# Mutational analysis of a minibinder against an ATP-binding cassette domain

The site on this ATP-binding cassette domain-containing protein from Actinomycetota posed a problem of mixed chemistry. Aliphatic and aromatic side chains lay among charged residues and exposed backbone groups, so a binder had to cover nonpolar surface while accommodating polar neighbours that would otherwise face water. All structures and binding outcomes described here were computed rather than measured.

Target sequence: MLDCQNLVVTYESTPVLQNLSIYIGAGEIVALTGPSGSGKTTLLRCIAGLEVVESGTILLSGEEITSKPAHLRRIGLVFQDNQLFPHLNVAKNISYSLMVQGTKQKLMDEKVAEVLELVGLTHLSQREVFKLSGGEAKRIAVARALVAQPKVLLLDEPLNGLDKELHARLLADLGTLLRLRGTTTLHVTHDQDEANAIADRVLDIRNLMPH

Starting minibinder, 94 residues: GPITISDVQKKLFERPDILDDAEAILMDLQREARDDPEKAIKRAEEYAKEYPKAREVLEMMIEAAKALLKSGESVENFFLKLLNFVTLLQGAEQ

Backbone model:
Amino acid sequence: MLDCQNLVVTYESTPVLQNLSIYIGAGEIVALTGPSGSGKTTLLRCIAGLEVVESGTILLSGEEITSKPAHLRRIGLVFQDNQLFPHLNVAKNISYSLMVQGTKQKLMDEKVAEVLELVGLTHLSQREVFKLSGGEAKRIAVARALVAQPKVLLLDEPLNGLDKELHARLLADLGTLLRLRGTTTLHVTHDQDEANAIADRVLDIRNLMPH
Amino acid sequence: GPITISDVQKKLFERPDILDDAEAILMDLQREARDDPEKAIKRAEEYAKEYPKAREVLEMMIEAAKALLKSGESVENFFLKLLNFVTLLQGAEQ
């Protein structure tokens, strides 16, 4: 499904990605681990089209997307920073793509309720987004990304900052939902237990680069 | 009060006609701001002259970016957040 071949990225002559290769099969959940500053976020940005790749190739379902603009790649990206639409409440943020597509209100309401239950925020459906905590906003951004049904979902520390009980519940539910929907996922986390629990494979970014 | 990132995002949401231009401009601005935020702001001023349809939004971005520069906040991060936001809007219109 997603095939990154020998990606090279350098910031001001400092190497960030050094011939990095990674393959993710259709419907596969891959967790990516590694130290802070090891290039995990840069890799996500390259795949999404938000960072210029100096050399290498990115293929999505056999189509080269390396030079495609980000909005044409059909990739969902949830960064550490939430990017919620500030003038829409939680429910309208989550259902935005469905609203633009002309989806009937009843179906939108059902989809919103489903993903809000998944992320444990059903009570916030009508909340204005500026009132959300950082952790709540990130979970809403994940819910919105799932509703949009991207070909590949990229998650940057999606469950960081949650208490232990909520983290365990959401982790299990997220993994179940991703598998049920067959969502091809690259899940970046520093938490090894989280990685082992959700992913089909766990990769360390340092092992994806020769030498 | 000063123009915030939410003010710019709201205006971008209202202007689907400029999103393709905004994406290309923001890719350039966030890279420039990584090295030299003042130069990135000057480049944004040049873009406002080159893209009349986007001028109002770019002027809002410039005002917000200047305020962030004065307060010592990241201009690069500001442009990067806007880039990601524009990409989300463009993807939803597919």

The binder met the target through helices 1, 2 and 5. Each variant was built on, and compared with, the best design so far, termed the template.

## 1. K81R

The K81R variant was predicted to form as tight a complex with the target as the template did. Lys81, in binder helix 5, had rested against target Asp81 and Gln83 and formed a salt bridge with the aspartate. Arginine kept the bridge and made a backbone hydrogen bond with Gln83, which binder Leu88 now also touched. Either cation appeared to suit this spot, and lysine was retained.

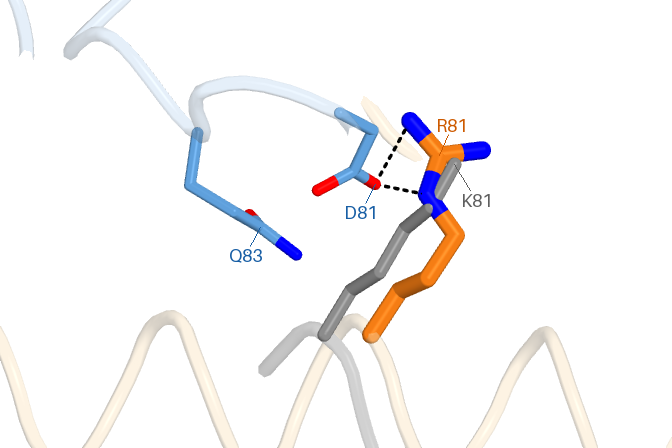
K81R beside target Asp81 and Gln83, with the old side chain in gray, the new one in orange and target residues in blue. Dashes in these pictures mark polar contacts in a single prediction; some don't hold up in repeat predictions, and the text doesn't count them.

## 2. M27L+G91S

According to the prediction, the M27L+G91S variant probably bound more strongly, and it became the template. In helix 2, Met27 had contacted target Leu50, whereas Leu27 reached both Leu50 and Val52. Position 91 in helix 5 only grazed target His71 as either residue, and binder Lys10 gained contact with target Pro86. A better fit of branched leucine to the aliphatic patch was a plausible cause, but neither mutation was tested alone.

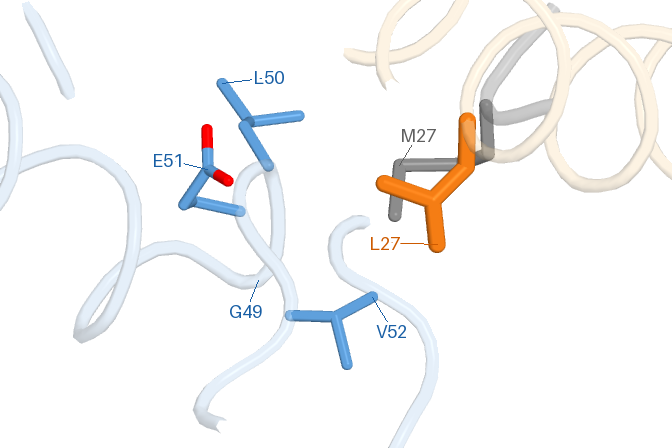
M27L with target Gly49, Leu50, Glu51 and Val52.

## 3. L80K

Computed scoring of L80K suggested better binding, and the mutation was carried forward. Leu80 in helix 5 had lain against target Arg45, and lysine kept that contact despite bringing like charges together. Elsewhere, binder Gln30 picked up hydrogen bonds to target Arg45 and the Leu50 backbone, and binder Lys81 gained a backbone hydrogen bond with target Gln83. These changes may have outweighed the repulsion, and a polar residue may have suited the charged surroundings better than leucine.

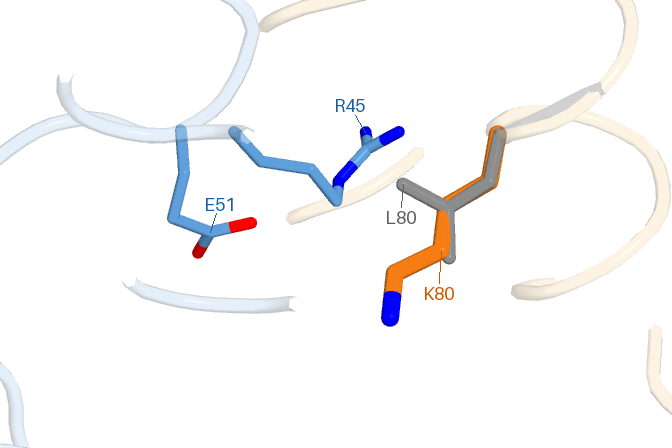
L80K with target Arg45 and Glu51.

## 4. E23P+L83G

The complex with E23P+L83G was predicted to be far weaker, and both mutations were discarded. Glu23 in helix 2 had hydrogen-bonded to target His71 and the Ala70 backbone, while Leu83 in helix 5 had covered target Leu50. The variant could not be placed reliably on the target, so its contacts were unknown. Both mutations removed interacting side chains, and both proline and glycine tend to destabilize helices, so either could have been responsible.

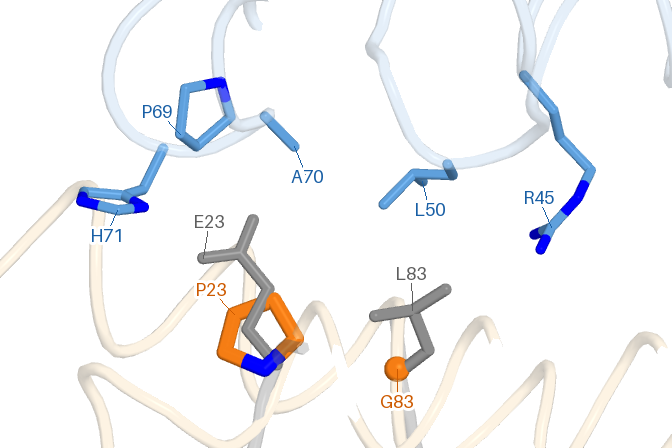
E23P+L83G laid onto the template's pose, with target Arg45, Leu50, Pro69, Ala70 and His71.

## 5. N84W

The N84W variant was expected to bind about as strongly as the template and was not adopted. Asn84 in helix 5 had hydrogen-bonded to target Arg45 and touched Phe79 and Gln83. Tryptophan gave up the bond but extended the packing to target Leu50 and Leu77. Binder Lys81 and Ala92 also gained contacts, while binder Leu88 lost those with target Phe79 and Gln83. The gains and losses apparently cancelled.

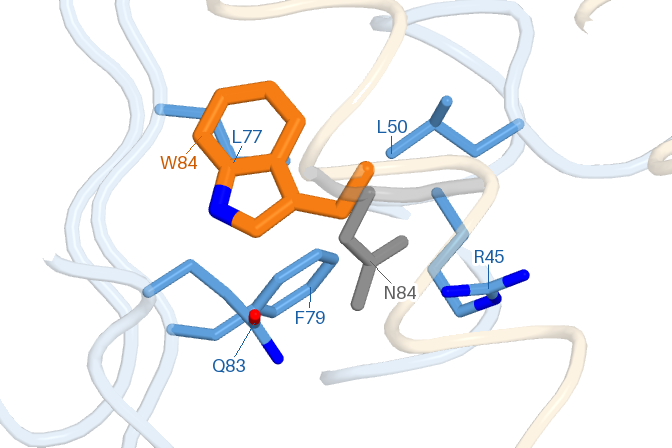
N84W with target Arg45, Leu50, Leu77, Phe79 and Gln83.

## 6. E93R

The calculation for E93R suggested better binding, and this variant became the template. Residue 93, at the end of helix 5, made only glancing contact with target Val100 before and after the charge reversal. The sole addition lay elsewhere, where binder Glu23 settled against target His71. The contacts did not clearly explain the improvement.

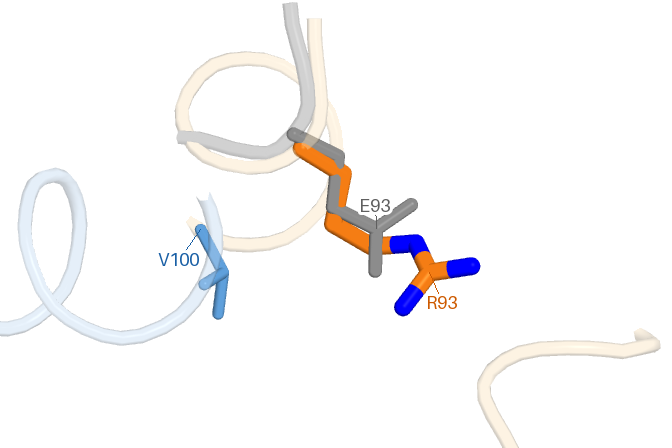
E93R with target Val100.

## 7. E23Q+Q30Y

The modelled complex with E23Q+Q30Y held together far less tightly, and the template was kept. In helix 2, Glu23 had hydrogen-bonded to target His71 and the backbone of Ala70 and His71, and Gln30 to target Arg45 and the Leu50 backbone. Gln23 bonded instead to the Leu50 backbone, Tyr30 found no stable partner, and binder Leu27 lost contact with Leu50. This pattern suggested that the helix had shifted on losing its polar anchors, although the two mutations' effects could not be separated.

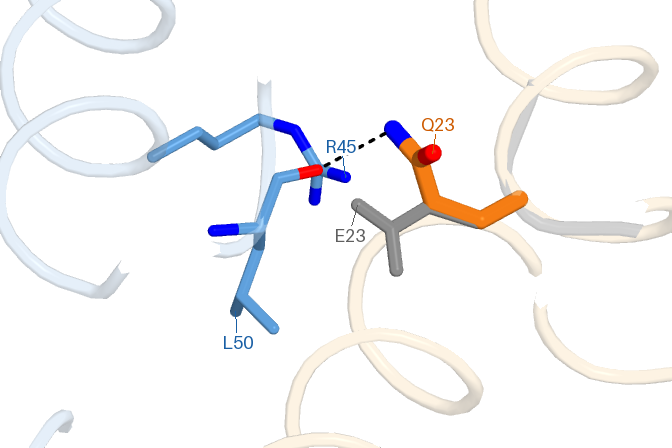
E23Q with target Arg45 and Leu50, the template laid onto the variant's pose.

## 8. S6E

The S6E variant was predicted to bind about as strongly, so serine stayed. Ser6 in helix 1 had scarcely reached target Pro86, and the longer glutamate lay against its ring. Binder Glu23 meanwhile lost its hydrogen bond to the target Ala70 backbone. Added contact at this edge seemed to offer little net benefit.

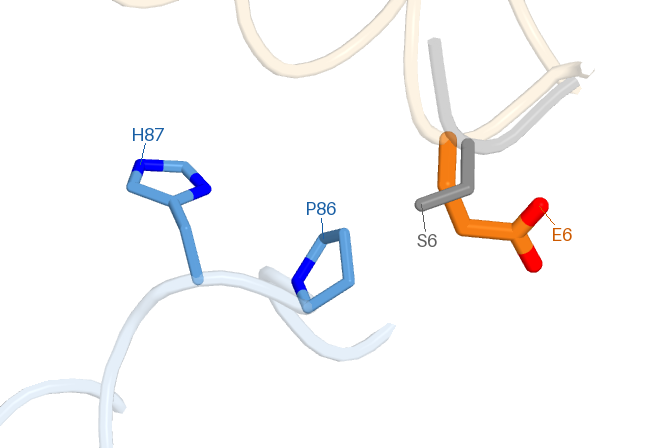
S6E with target Pro86 and His87.

## 9. L89V

Computed scoring of L89V suggested essentially unchanged binding, and leucine was retained. Leu89 in helix 5 had spanned the rings of target Phe85 and Tyr96, whereas the shorter valine reached only Phe85. The loss may have been tolerated because binder Phe13 and Ala92 also covered Tyr96.

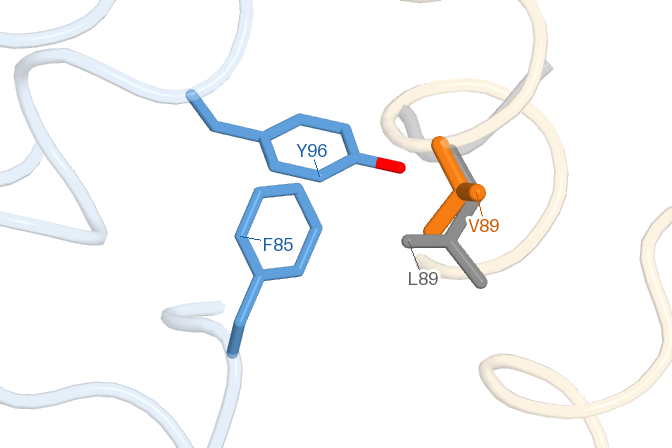
L89V with target Phe85 and Tyr96.

## 10. K80E

The K80E complex was predicted to be about as tight as that of the template, which remained in place. Glutamate kept the helix 5 contact with target Arg45 and replaced the like-charge pairing with a salt bridge. Binder Ala92 and Arg93 gained contacts with target Gln101 and Val100, respectively, while binder Glu23 lost its bond to the target Ala70 backbone. Because opposite charges fared alike, polarity may have mattered more than charge sign at position 80.

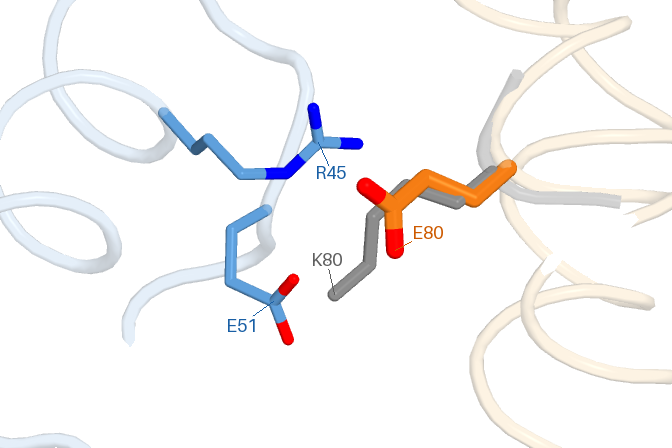
K80E with target Arg45 and Glu51.

## 11. L88Q

As modelled, the L88Q variant probably bound less strongly, and it was set aside. Binder Leu88 in helix 5 had nestled among target Phe79, Gln83 and Phe85. Glutamine still touched both rings and added hydrogen bonds to target Arg144 and the Leu77 backbone, while binder Glu23 lost its bond to the target His71 backbone. The new bonds probably failed to repay the cost of moving an amide from water into an aromatic pocket.

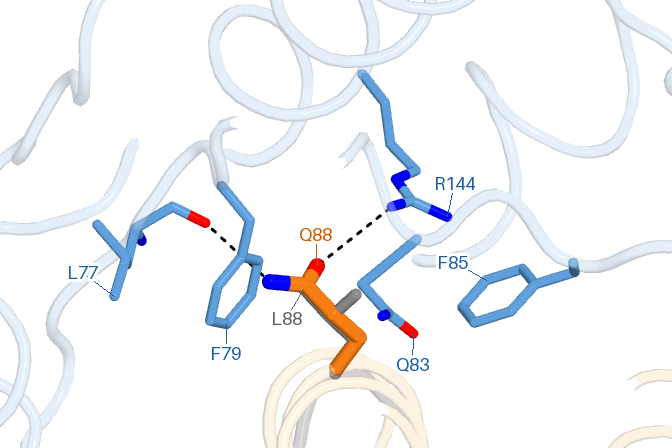
L88Q with target Leu77, Phe79, Gln83, Phe85 and Arg144.

## 12. D20F

The calculation for D20F suggested similar binding, and the mutation was not kept. Asp20 in helix 2 had only skimmed target His71, whereas phenylalanine packed against it. Binder Glu23, however, lost its hydrogen bond to the backbone of that histidine, so one interaction may simply have replaced another.

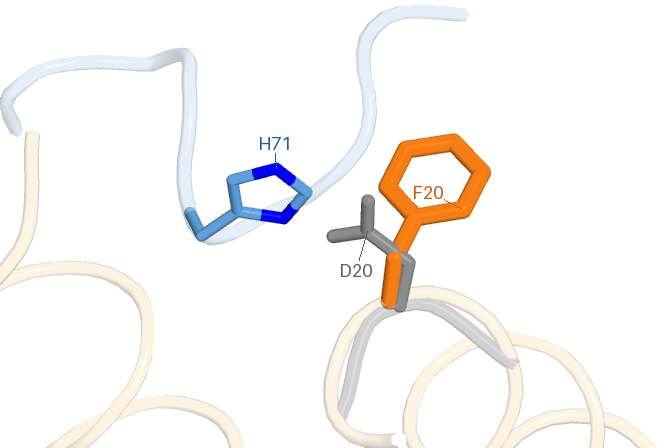
D20F with target His71.

## 13. L27K

The L27K complex was predicted to be far less tight, and leucine was retained. Leu27 in helix 2 had covered target Leu50 and Val52, but with lysine no dependable binding arrangement emerged. Since this patch had accommodated both methionine and leucine, the likely problem was burial of a charge against nonpolar side chains.

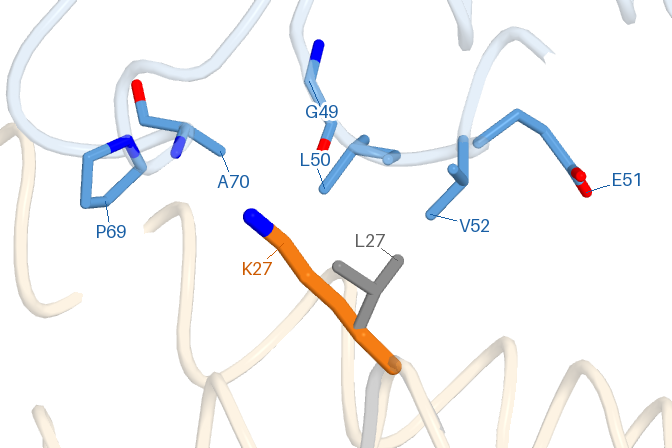
L27K laid onto the template's pose, with target Gly49, Leu50, Glu51, Val52, Pro69 and Ala70.

## 14. D20E+Q90L

The D20E+Q90L variant was expected to bind more strongly and became the template. Position 20 in helix 2 remained at the fringe of target His71, while Leu90 in helix 5 lay against that histidine as glutamine had. Binder Ala92 gained a backbone hydrogen bond with target Gln101, binder Arg93 settled onto target Val100, and binder Glu23 lost its bond to the target Ala70 backbone. The same shifts had accompanied K80E without benefit. Leucine may have offered the histidine ring a better nonpolar partner, but neither mutation was isolated.

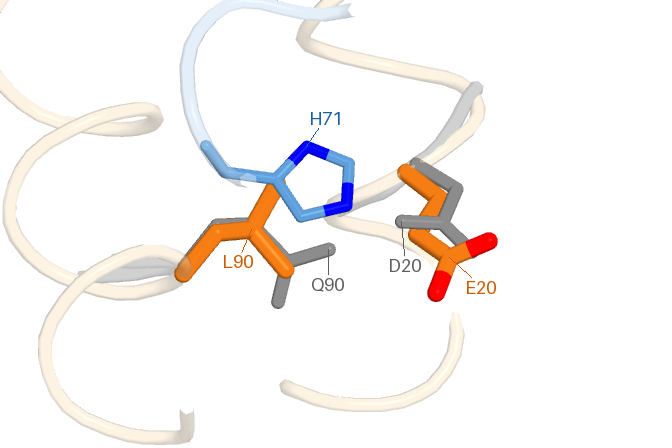
D20E+Q90L with target His71.

## 15. D35E

Computed scoring of D35E suggested little change in binding, and aspartate stayed. Asp35 in helix 2 had sat near the like charge of target Glu12. Glutamate packed against that residue, while binder Arg31 lost contact with target Val52. Lengthening the side chain preserved its negative charge, which may explain the similar result.

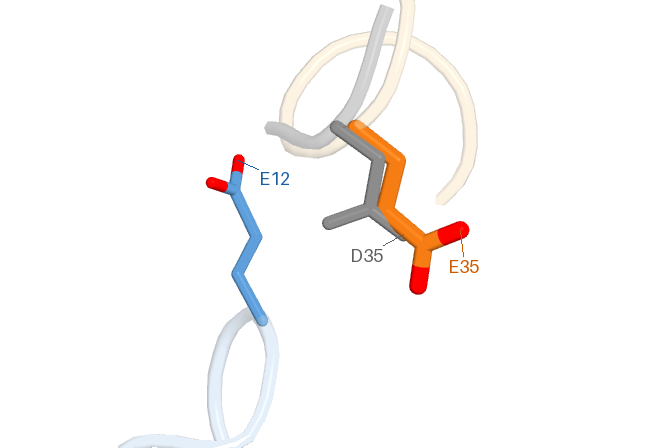
D35E with target Glu12.

## Final design

The best design was variant 14, which carried D20E+M27L+L80K+Q90L+G91S+E93R and was predicted to bind far better than the starting minibinder, with a confidently modelled interface.

Final sequence: GPITISDVQKKLFERPDILEDAEAILLDLQREARDDPEKAIKRAEEYAKEYPKAREVLEMMIEAAKALLKSGESVENFFKKLLNFVTLLLSARQ

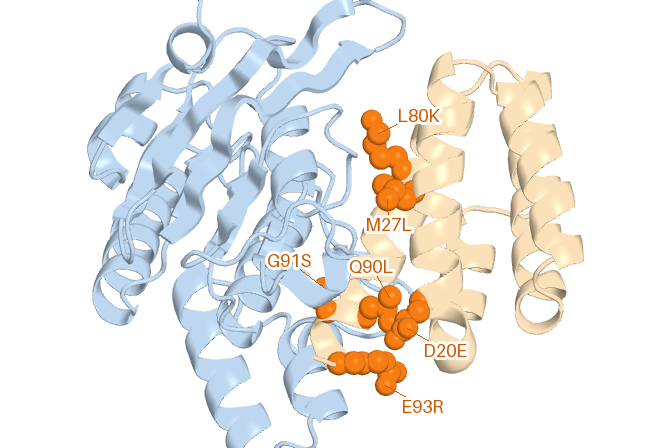
The whole final complex, with the target in pale blue, the binder in pale orange and side chains that differ from the start as orange spheres.

## What the target wants from a binder

The predictions favored a nonpolar centre built from helices 2 and 5. Leucine was preferred at binder position 27, against target Leu50 and Val52, and at position 88, against target Phe79 and Phe85. Binder Leu83, Phe85 and Leu90 extended this surface, as did Phe13 in helix 1, although their individual contributions were not established. Position 89 accepted either leucine or valine.

Around this centre, the favored designs kept hydrogen-bonding side chains, with binder Glu23 engaging target His71 and binder Gln30 engaging target Arg45 and the Leu50 backbone. Position 80 suited a long charged residue of either sign, and position 93 favored arginine over glutamate. Extra packing at positions 6, 20, 35 and 84 brought no clear predicted gain.

The predictions disfavored a charge at position 27 and a polar amide at position 88, even one that formed new hydrogen bonds. They also weighed heavily against replacing Glu23 and Gln30 together, and against the combined introduction of proline and glycine at contact positions within the helices.